# Shaping a nanobody interface with deoxynucleotide monophosphate kinase

The target was deoxynucleotide monophosphate kinase, an enzyme that phosphorylates nucleotide precursors of DNA.

Target sequence: MDREQMIIGLYSPAPQSGKSEVARELGKYGFVRKGFADALKAMIRPLLAAFGFAEVVIEKLVATGDGKETHLDAIGATPRYLMQTIGSDWGRQTINPDLWIKAVLNDARPDMLVIDDVRFPNEYDAIRAEGGQVWKVFRPGRAPTNQHPSEGLLEDREFDEVIVNDGSLFTLATKVRNALTGPF

The site combined helices and loops, mixing charged side chains with aromatic and aliphatic surfaces. The binder was a nanobody that reached it with all three CDR loops and part of its framework.

Starting nanobody: QVQLQESGGGLVQAGGSLRLSCAASGNIYSDDVMGWYRQAPGKERELVAGIAYQDSTYYADSVKGRFTISRDNAKNTVYLQMNSLKPEDTAVYYCAVFDGFDYGDEYDEGYWGQGTQVTVSS

Residues are numbered sequentially along each chain, not by an antibody scheme. Every structure and outcome here was a computed prediction, not a laboratory measurement. Each variant was built on, and compared with, the best design so far, called the parent.

## CDR2 and the flanks of CDR3

The first variant changed Y to V at position 53 and S to D at position 56, both in CDR2. Y53 had rested against the target's R92 and N122 and hydrogen-bonded to its P97 backbone, while S56 grazed L153. Predicted binding was essentially unchanged, so the parent stayed. V53 met the target's F120 and D56 its P121, perhaps offsetting the lost tyrosine contacts.

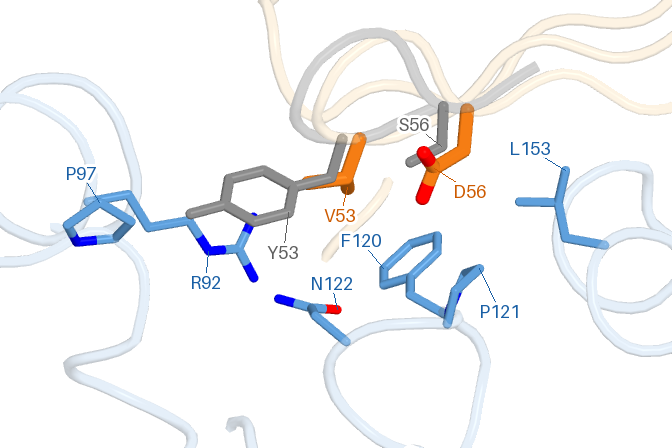
Y to V at 53 and S to D at 56 near the target's R92, F120, P121 and N122, with old side chains gray, new ones orange and target residues blue. In every panel, a dashed line is a polar contact in that particular model; a bond that most other predictions lack is treated as absent in the text.

In CDR3, F to G at position 98 came with E to P at position 109. F98 had lain against the target's H148 and P149; E109 had no lasting contact. The pair was predicted to improve binding and was carried forward. G98 only brushed those residues, P109 met the target's N146, and the nanobody shifted. Removing bulk or stiffening the loop may have let it settle differently.

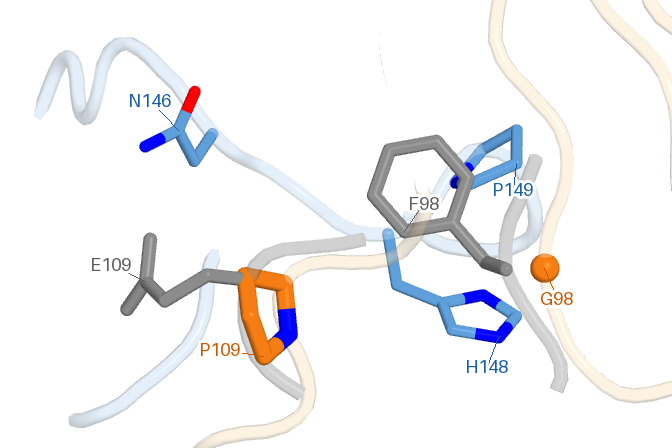
F to G at 98 and E to P at 109 beside the target's N146, H148 and P149.

## CDR1 and the helical face

Y to L at position 29, in CDR1, was paired with Y to W at position 53. Y29 had covered the target's R80, Y81 and Q84, while Y53 contacted R92, F120 and N122. The calculation strongly disfavored this variant. It produced no reliable binding geometry, so contacts could not explain the result.

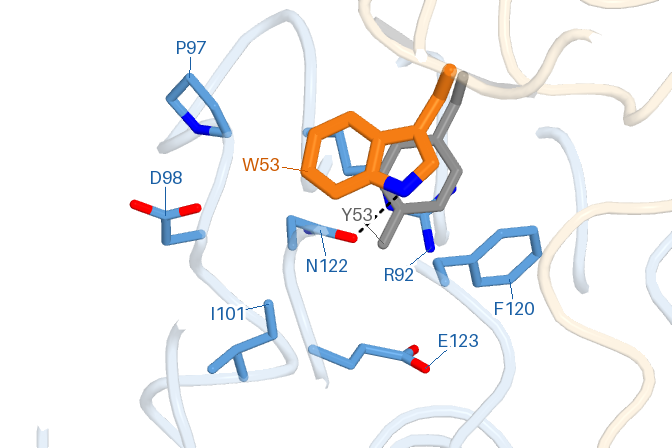
Y to W at 53 among the target's R92, F120 and N122.

Another variant combined Y to L at position 29 with F to L at position 101. Y29 had lain along the target's Y81 helix, and F101, in CDR3, had filled a pocket lined by its L40, G87, S88, R92 and W100. Predicted binding was greatly reduced, again without a dependable pose. The shared L29 became a suspect, as leucine lacks tyrosine's broad, flat face.

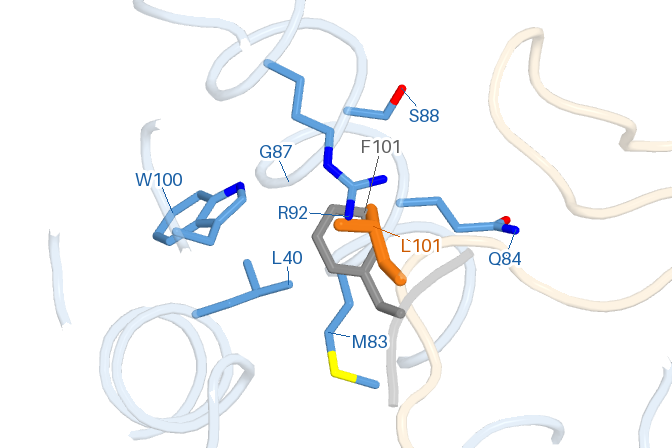
F to L at 101 near the target's L40, G87, S88, R92 and W100.

Next came N to D at position 27 and D to E at position 31, both in CDR1. N27 had hydrogen-bonded to the target's E69 and, through its backbone, R80; D31 had a hydrogen bond to S88 and a salt bridge to R92. The predicted effect was negative. E31 preserved those interactions, but D27 put a negative charge beside the target's E69, making repulsion the likelier cause.

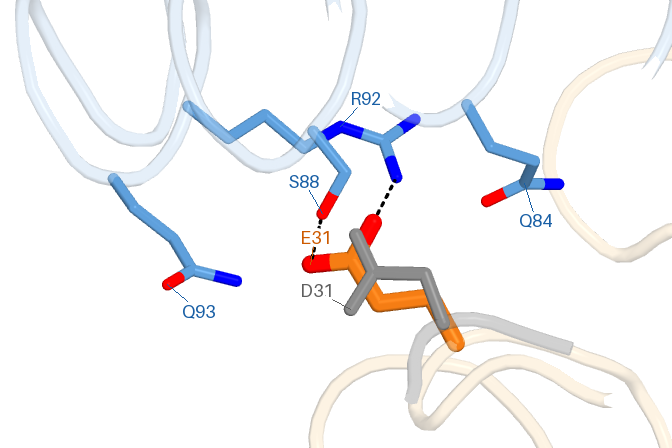
D to E at 31 beside the target's S88 and R92.

## Charges and backbone in CDR3

G to D at position 98 accompanied D to E at position 108. G98 had skimmed the target's H148 and P149, while D108 touched H148 and formed a salt bridge with K68. This was a much poorer predicted binder, with no trustworthy pose. A buried charge at 98 could be costly, but the cause remained uncertain.

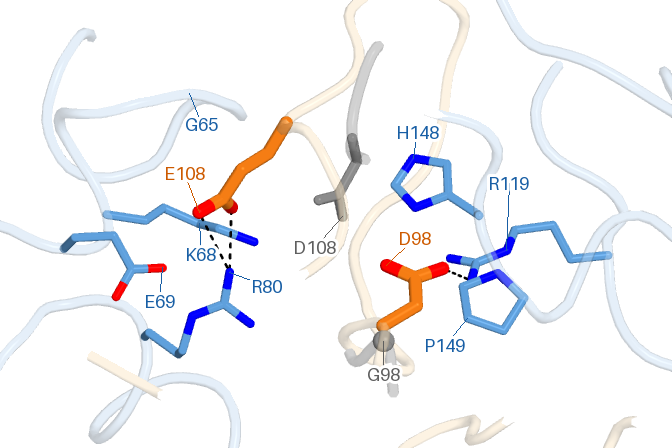
G to D at 98 and D to E at 108 near the target's K68, H148 and P149.

The following variant changed D to Q at position 31 and D to Y at position 105. D31 had engaged the target's S88 and R92, and D105 had rested against its T64. Together they were predicted to impair binding severely. No convincing pose emerged to show why, though both mutations removed a negative charge facing a site with several basic residues.

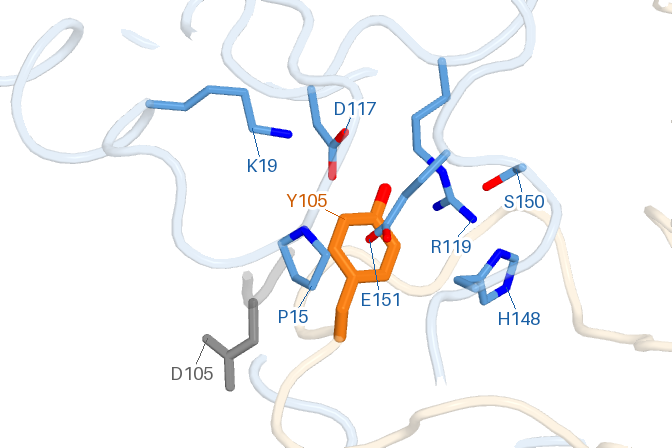
D to Y at 105, laid onto the earlier design's pose, near the target's P15, K19, D117 and R119.

G to P at position 100 was tried with Y to H at position 107. The G100 backbone had hydrogen-bonded to the target's R92, while Y107 only grazed P15, Q16 and N146. The calculation strongly favored the pair, which became the parent. P100 leaned on the target's F120 and made a backbone hydrogen bond to R119; H107 met H148 and hydrogen-bonded to E151. Proline may have steadied the loop while the smaller, polar ring fitted better, but their contributions were not separated.

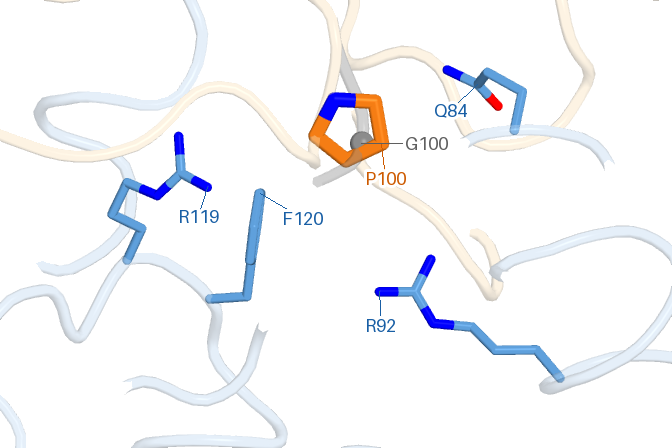
G to P at 100 beside the target's R92, R119 and F120.

## Side chains across the three loops

Y to F at position 29 was combined with G to L at position 110, in CDR3. Y29 had contacted the target's R80, Y81 and Q84, and G110 had only lightly met H148 and P149. Predicted binding was improved, and both mutations were kept. F29 spread over the target's Y81, Q84, T85, S88 and D89, while L110 pressed against P149. Losing the hydroxyl may have let the ring slide along the helix, and leucine added nonpolar surface.

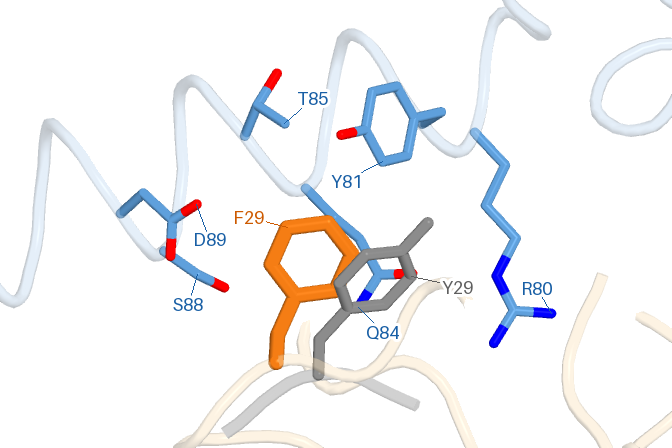
Y to F at 29 along the target's Y81, Q84, T85, S88 and D89.

F to H at position 29 came with Y to G at position 53. F29 had covered that helical patch, while Y53 lay against the target's R92, F120 and N122, hydrogen-bonding to R92 and N122. The predicted effect was strongly negative. H29 kept much of the patch and hydrogen-bonded to the target's D89, but G53 made no lasting contact. The new polar bond apparently could not repay the lost packing.

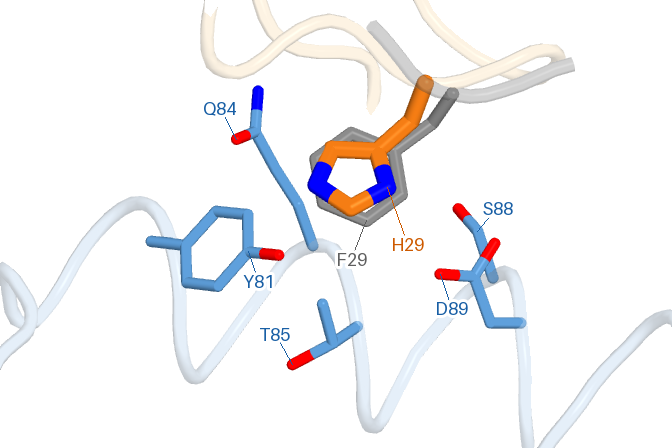
F to H at 29 near the target's Y81, Q84, T85 and D89.

The next mutations were Y to I at position 53 and G to S at position 104. Y53 had bridged the target's R92 and N122, and the G104 backbone had hydrogen-bonded to its D117 and R119. The variant was heavily disfavored by the calculation. I53 still touched the target's R92 and F120, while S104 met T64, but the hydrogen bonds at both positions disappeared. Since valine had been tolerated at 53 in an earlier parent, disturbing the backbone at 104 may have mattered considerably.

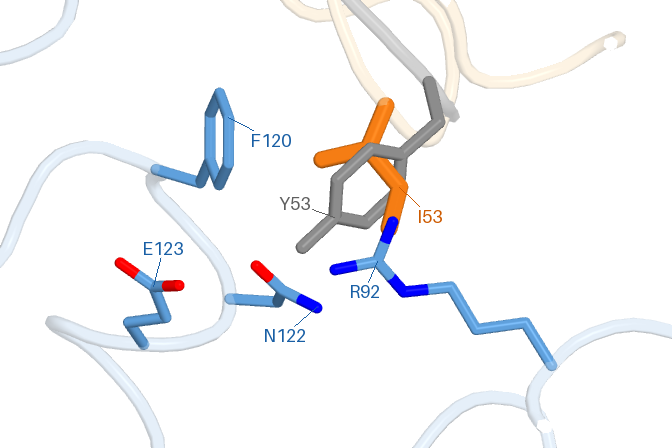
Y to I at 53 beside the target's R92, F120 and N122.

F to V at position 29 was paired with S to G at position 56. F29 had stretched from the target's Y81 to D89, and S56 had touched its P121. Predicted binding fell sharply. V29 lost the target's Y81, and G56 merely brushed L153. Valine was probably too short to span the patch, although the glycine could have contributed.

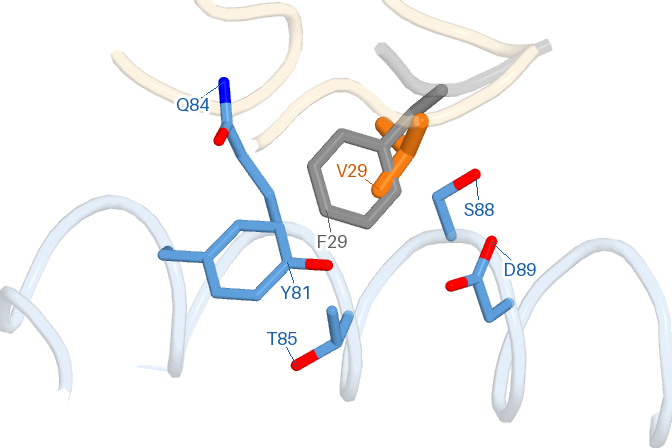
F to V at 29 along the target's Y81, Q84, T85, S88 and D89.

D to N at position 32, in CDR1, accompanied L to M at position 110. D32 had hydrogen-bonded to the target's Q84, and L110 had sat against its P149. The result was a far poorer predicted binder. M110 reached the target's Q147, H148 and P149, but N32 lost steady contact. Removing a charge near the target's R80 may have hurt, as might methionine's flexibility.

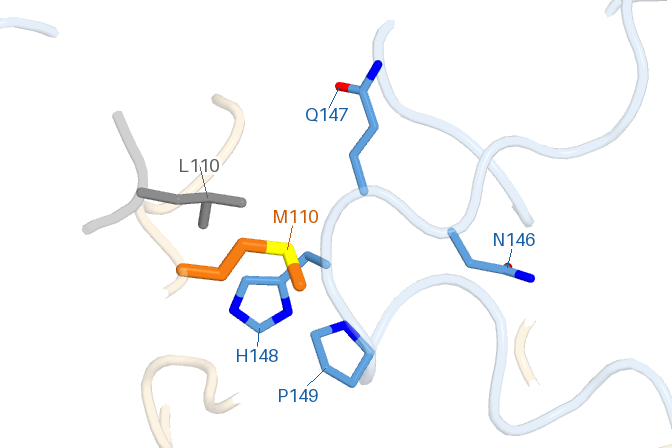
L to M at 110 beside the target's Q147, H148 and P149.

## The W100 pocket and neighboring loops

Y to N at position 53 was tried with F to M at position 101. Y53 had engaged the target's R92, F120 and N122, and F101 had occupied its L40 and W100 pocket. These mutations were predicted to impair binding greatly. M101 stayed in the pocket, trading the target's G87 and S88 for A37, whereas N53 made no persistent contact. Leaving the surface beside 53 uncovered was a plausible cost.

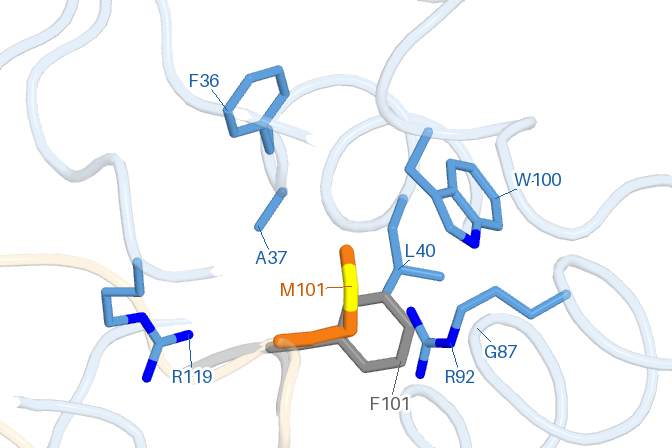
F to M at 101 among the target's A37, L40, R92 and W100.

G to S at position 50, in CDR2, was combined with F to L at position 101. G50 had grazed the target's P149, and F101 had reached across the pocket to its W100. Predicted binding was about the same, and the parent was retained. S50 hydrogen-bonded to the target's P149 backbone, perhaps compensating for L101, which kept only L40 and G87. This tolerance strengthened the suspicion that L29 had undone the earlier variant containing L101.

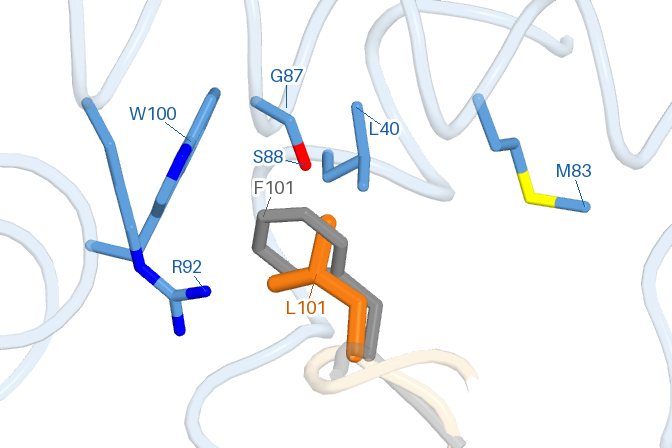
F to L at 101 near the target's L40, G87 and W100.

H to T at position 107 came with D to E at position 108. H107 had hydrogen-bonded to the target's N146 and H148 backbone, and D108 had engaged its G65 backbone and K68. The calculation favored neither variant nor parent, so the parent stayed. T107 hydrogen-bonded to the target's R119 and H148, while E108 gave up the salt bridge and met N146. This stretch seemed able to exchange polar partners, which also cast more suspicion on D98 in the earlier variant containing E108.

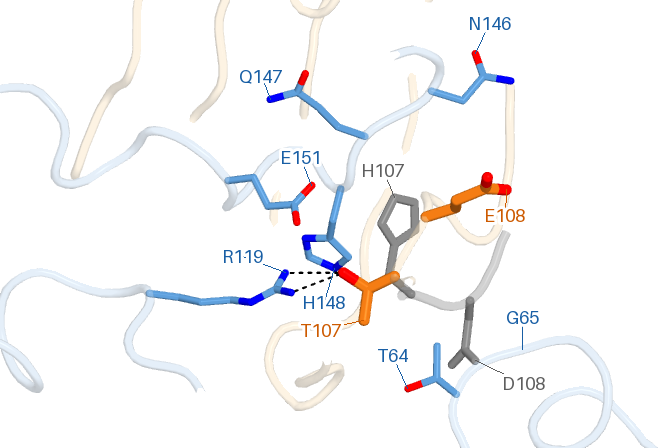
H to T at 107 and D to E at 108 near the target's G65, R119, N146 and H148.

E to L at position 106 was paired with P to Y at position 109. E106 had hydrogen-bonded to the target's Q16, while P109 only skimmed D66 and R80. Predicted binding was reduced. L106 found no steady partner, and although Y109 reached the target's E69 and R80, the binder's D108 lost its bonds to G65 and K68. The loop may have rearranged at the expense of its polar contacts.

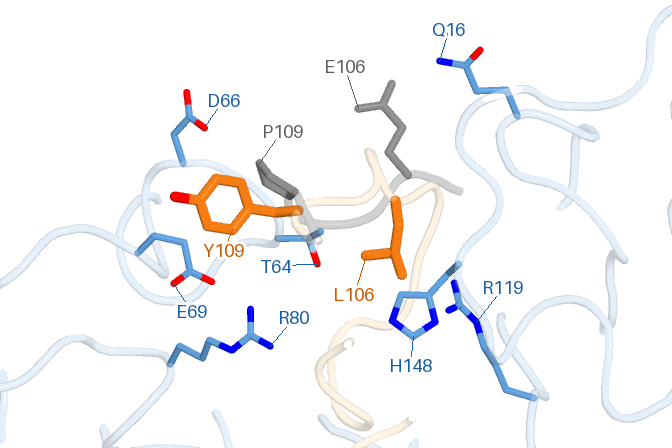
E to L at 106 and P to Y at 109 near the target's Q16, D66, E69 and R80.

## What the target wants

The best design was the one formed when F29 and L110 joined G98, P100, H107 and P109. It was a far better predicted binder than the start, with a confidently modelled interface.

Final nanobody: QVQLQESGGGLVQAGGSLRLSCAASGNIFSDDVMGWYRQAPGKERELVAGIAYQDSTYYADSVKGRFTISRDNAKNTVYLQMNSLKPEDTAVYYCAVGDPFDYGDEHDPLYWGQGTQVTVSS

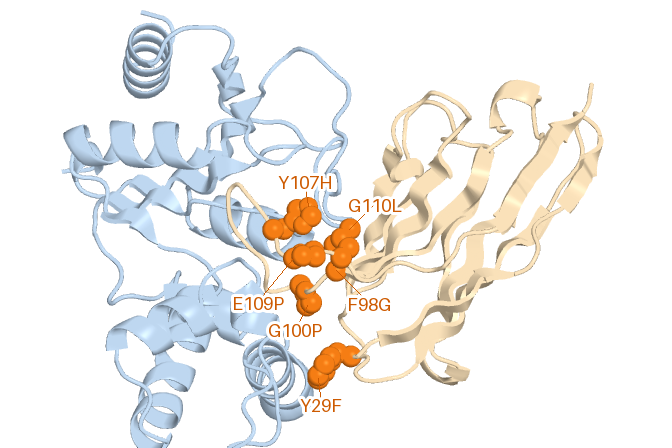
The whole final complex, with the target pale blue, the binder pale orange and side chains that differ from the start as orange spheres.

Because mutations came in pairs, each preference is an inference. The predictions favored a broad, nonpolar ring at binder position 29 against the target's Y81 helix, and a hydrophobic side chain at 101 in its L40 pocket. At 53 they favored covering the target's R92 and F120 surface, preferably with tyrosine, which also supplied hydrogen bonds. The binder's Y103 lay against the target's R119 and F120 but was never varied.

In CDR3, the predictions favored glycine at 98 and 104, proline at 100 and 109, a compact polar residue at 107 and leucine at 110. They also favored keeping the binder's acidic D31, D32, D105 and E106, which faced the target's R92, Q84, K19 and Q16, respectively. They argued against a negative charge at 27 beside the target's E69, smaller side chains at 29, and gaining new contacts at the cost of CDR3's existing hydrogen bonds to D117 and R119.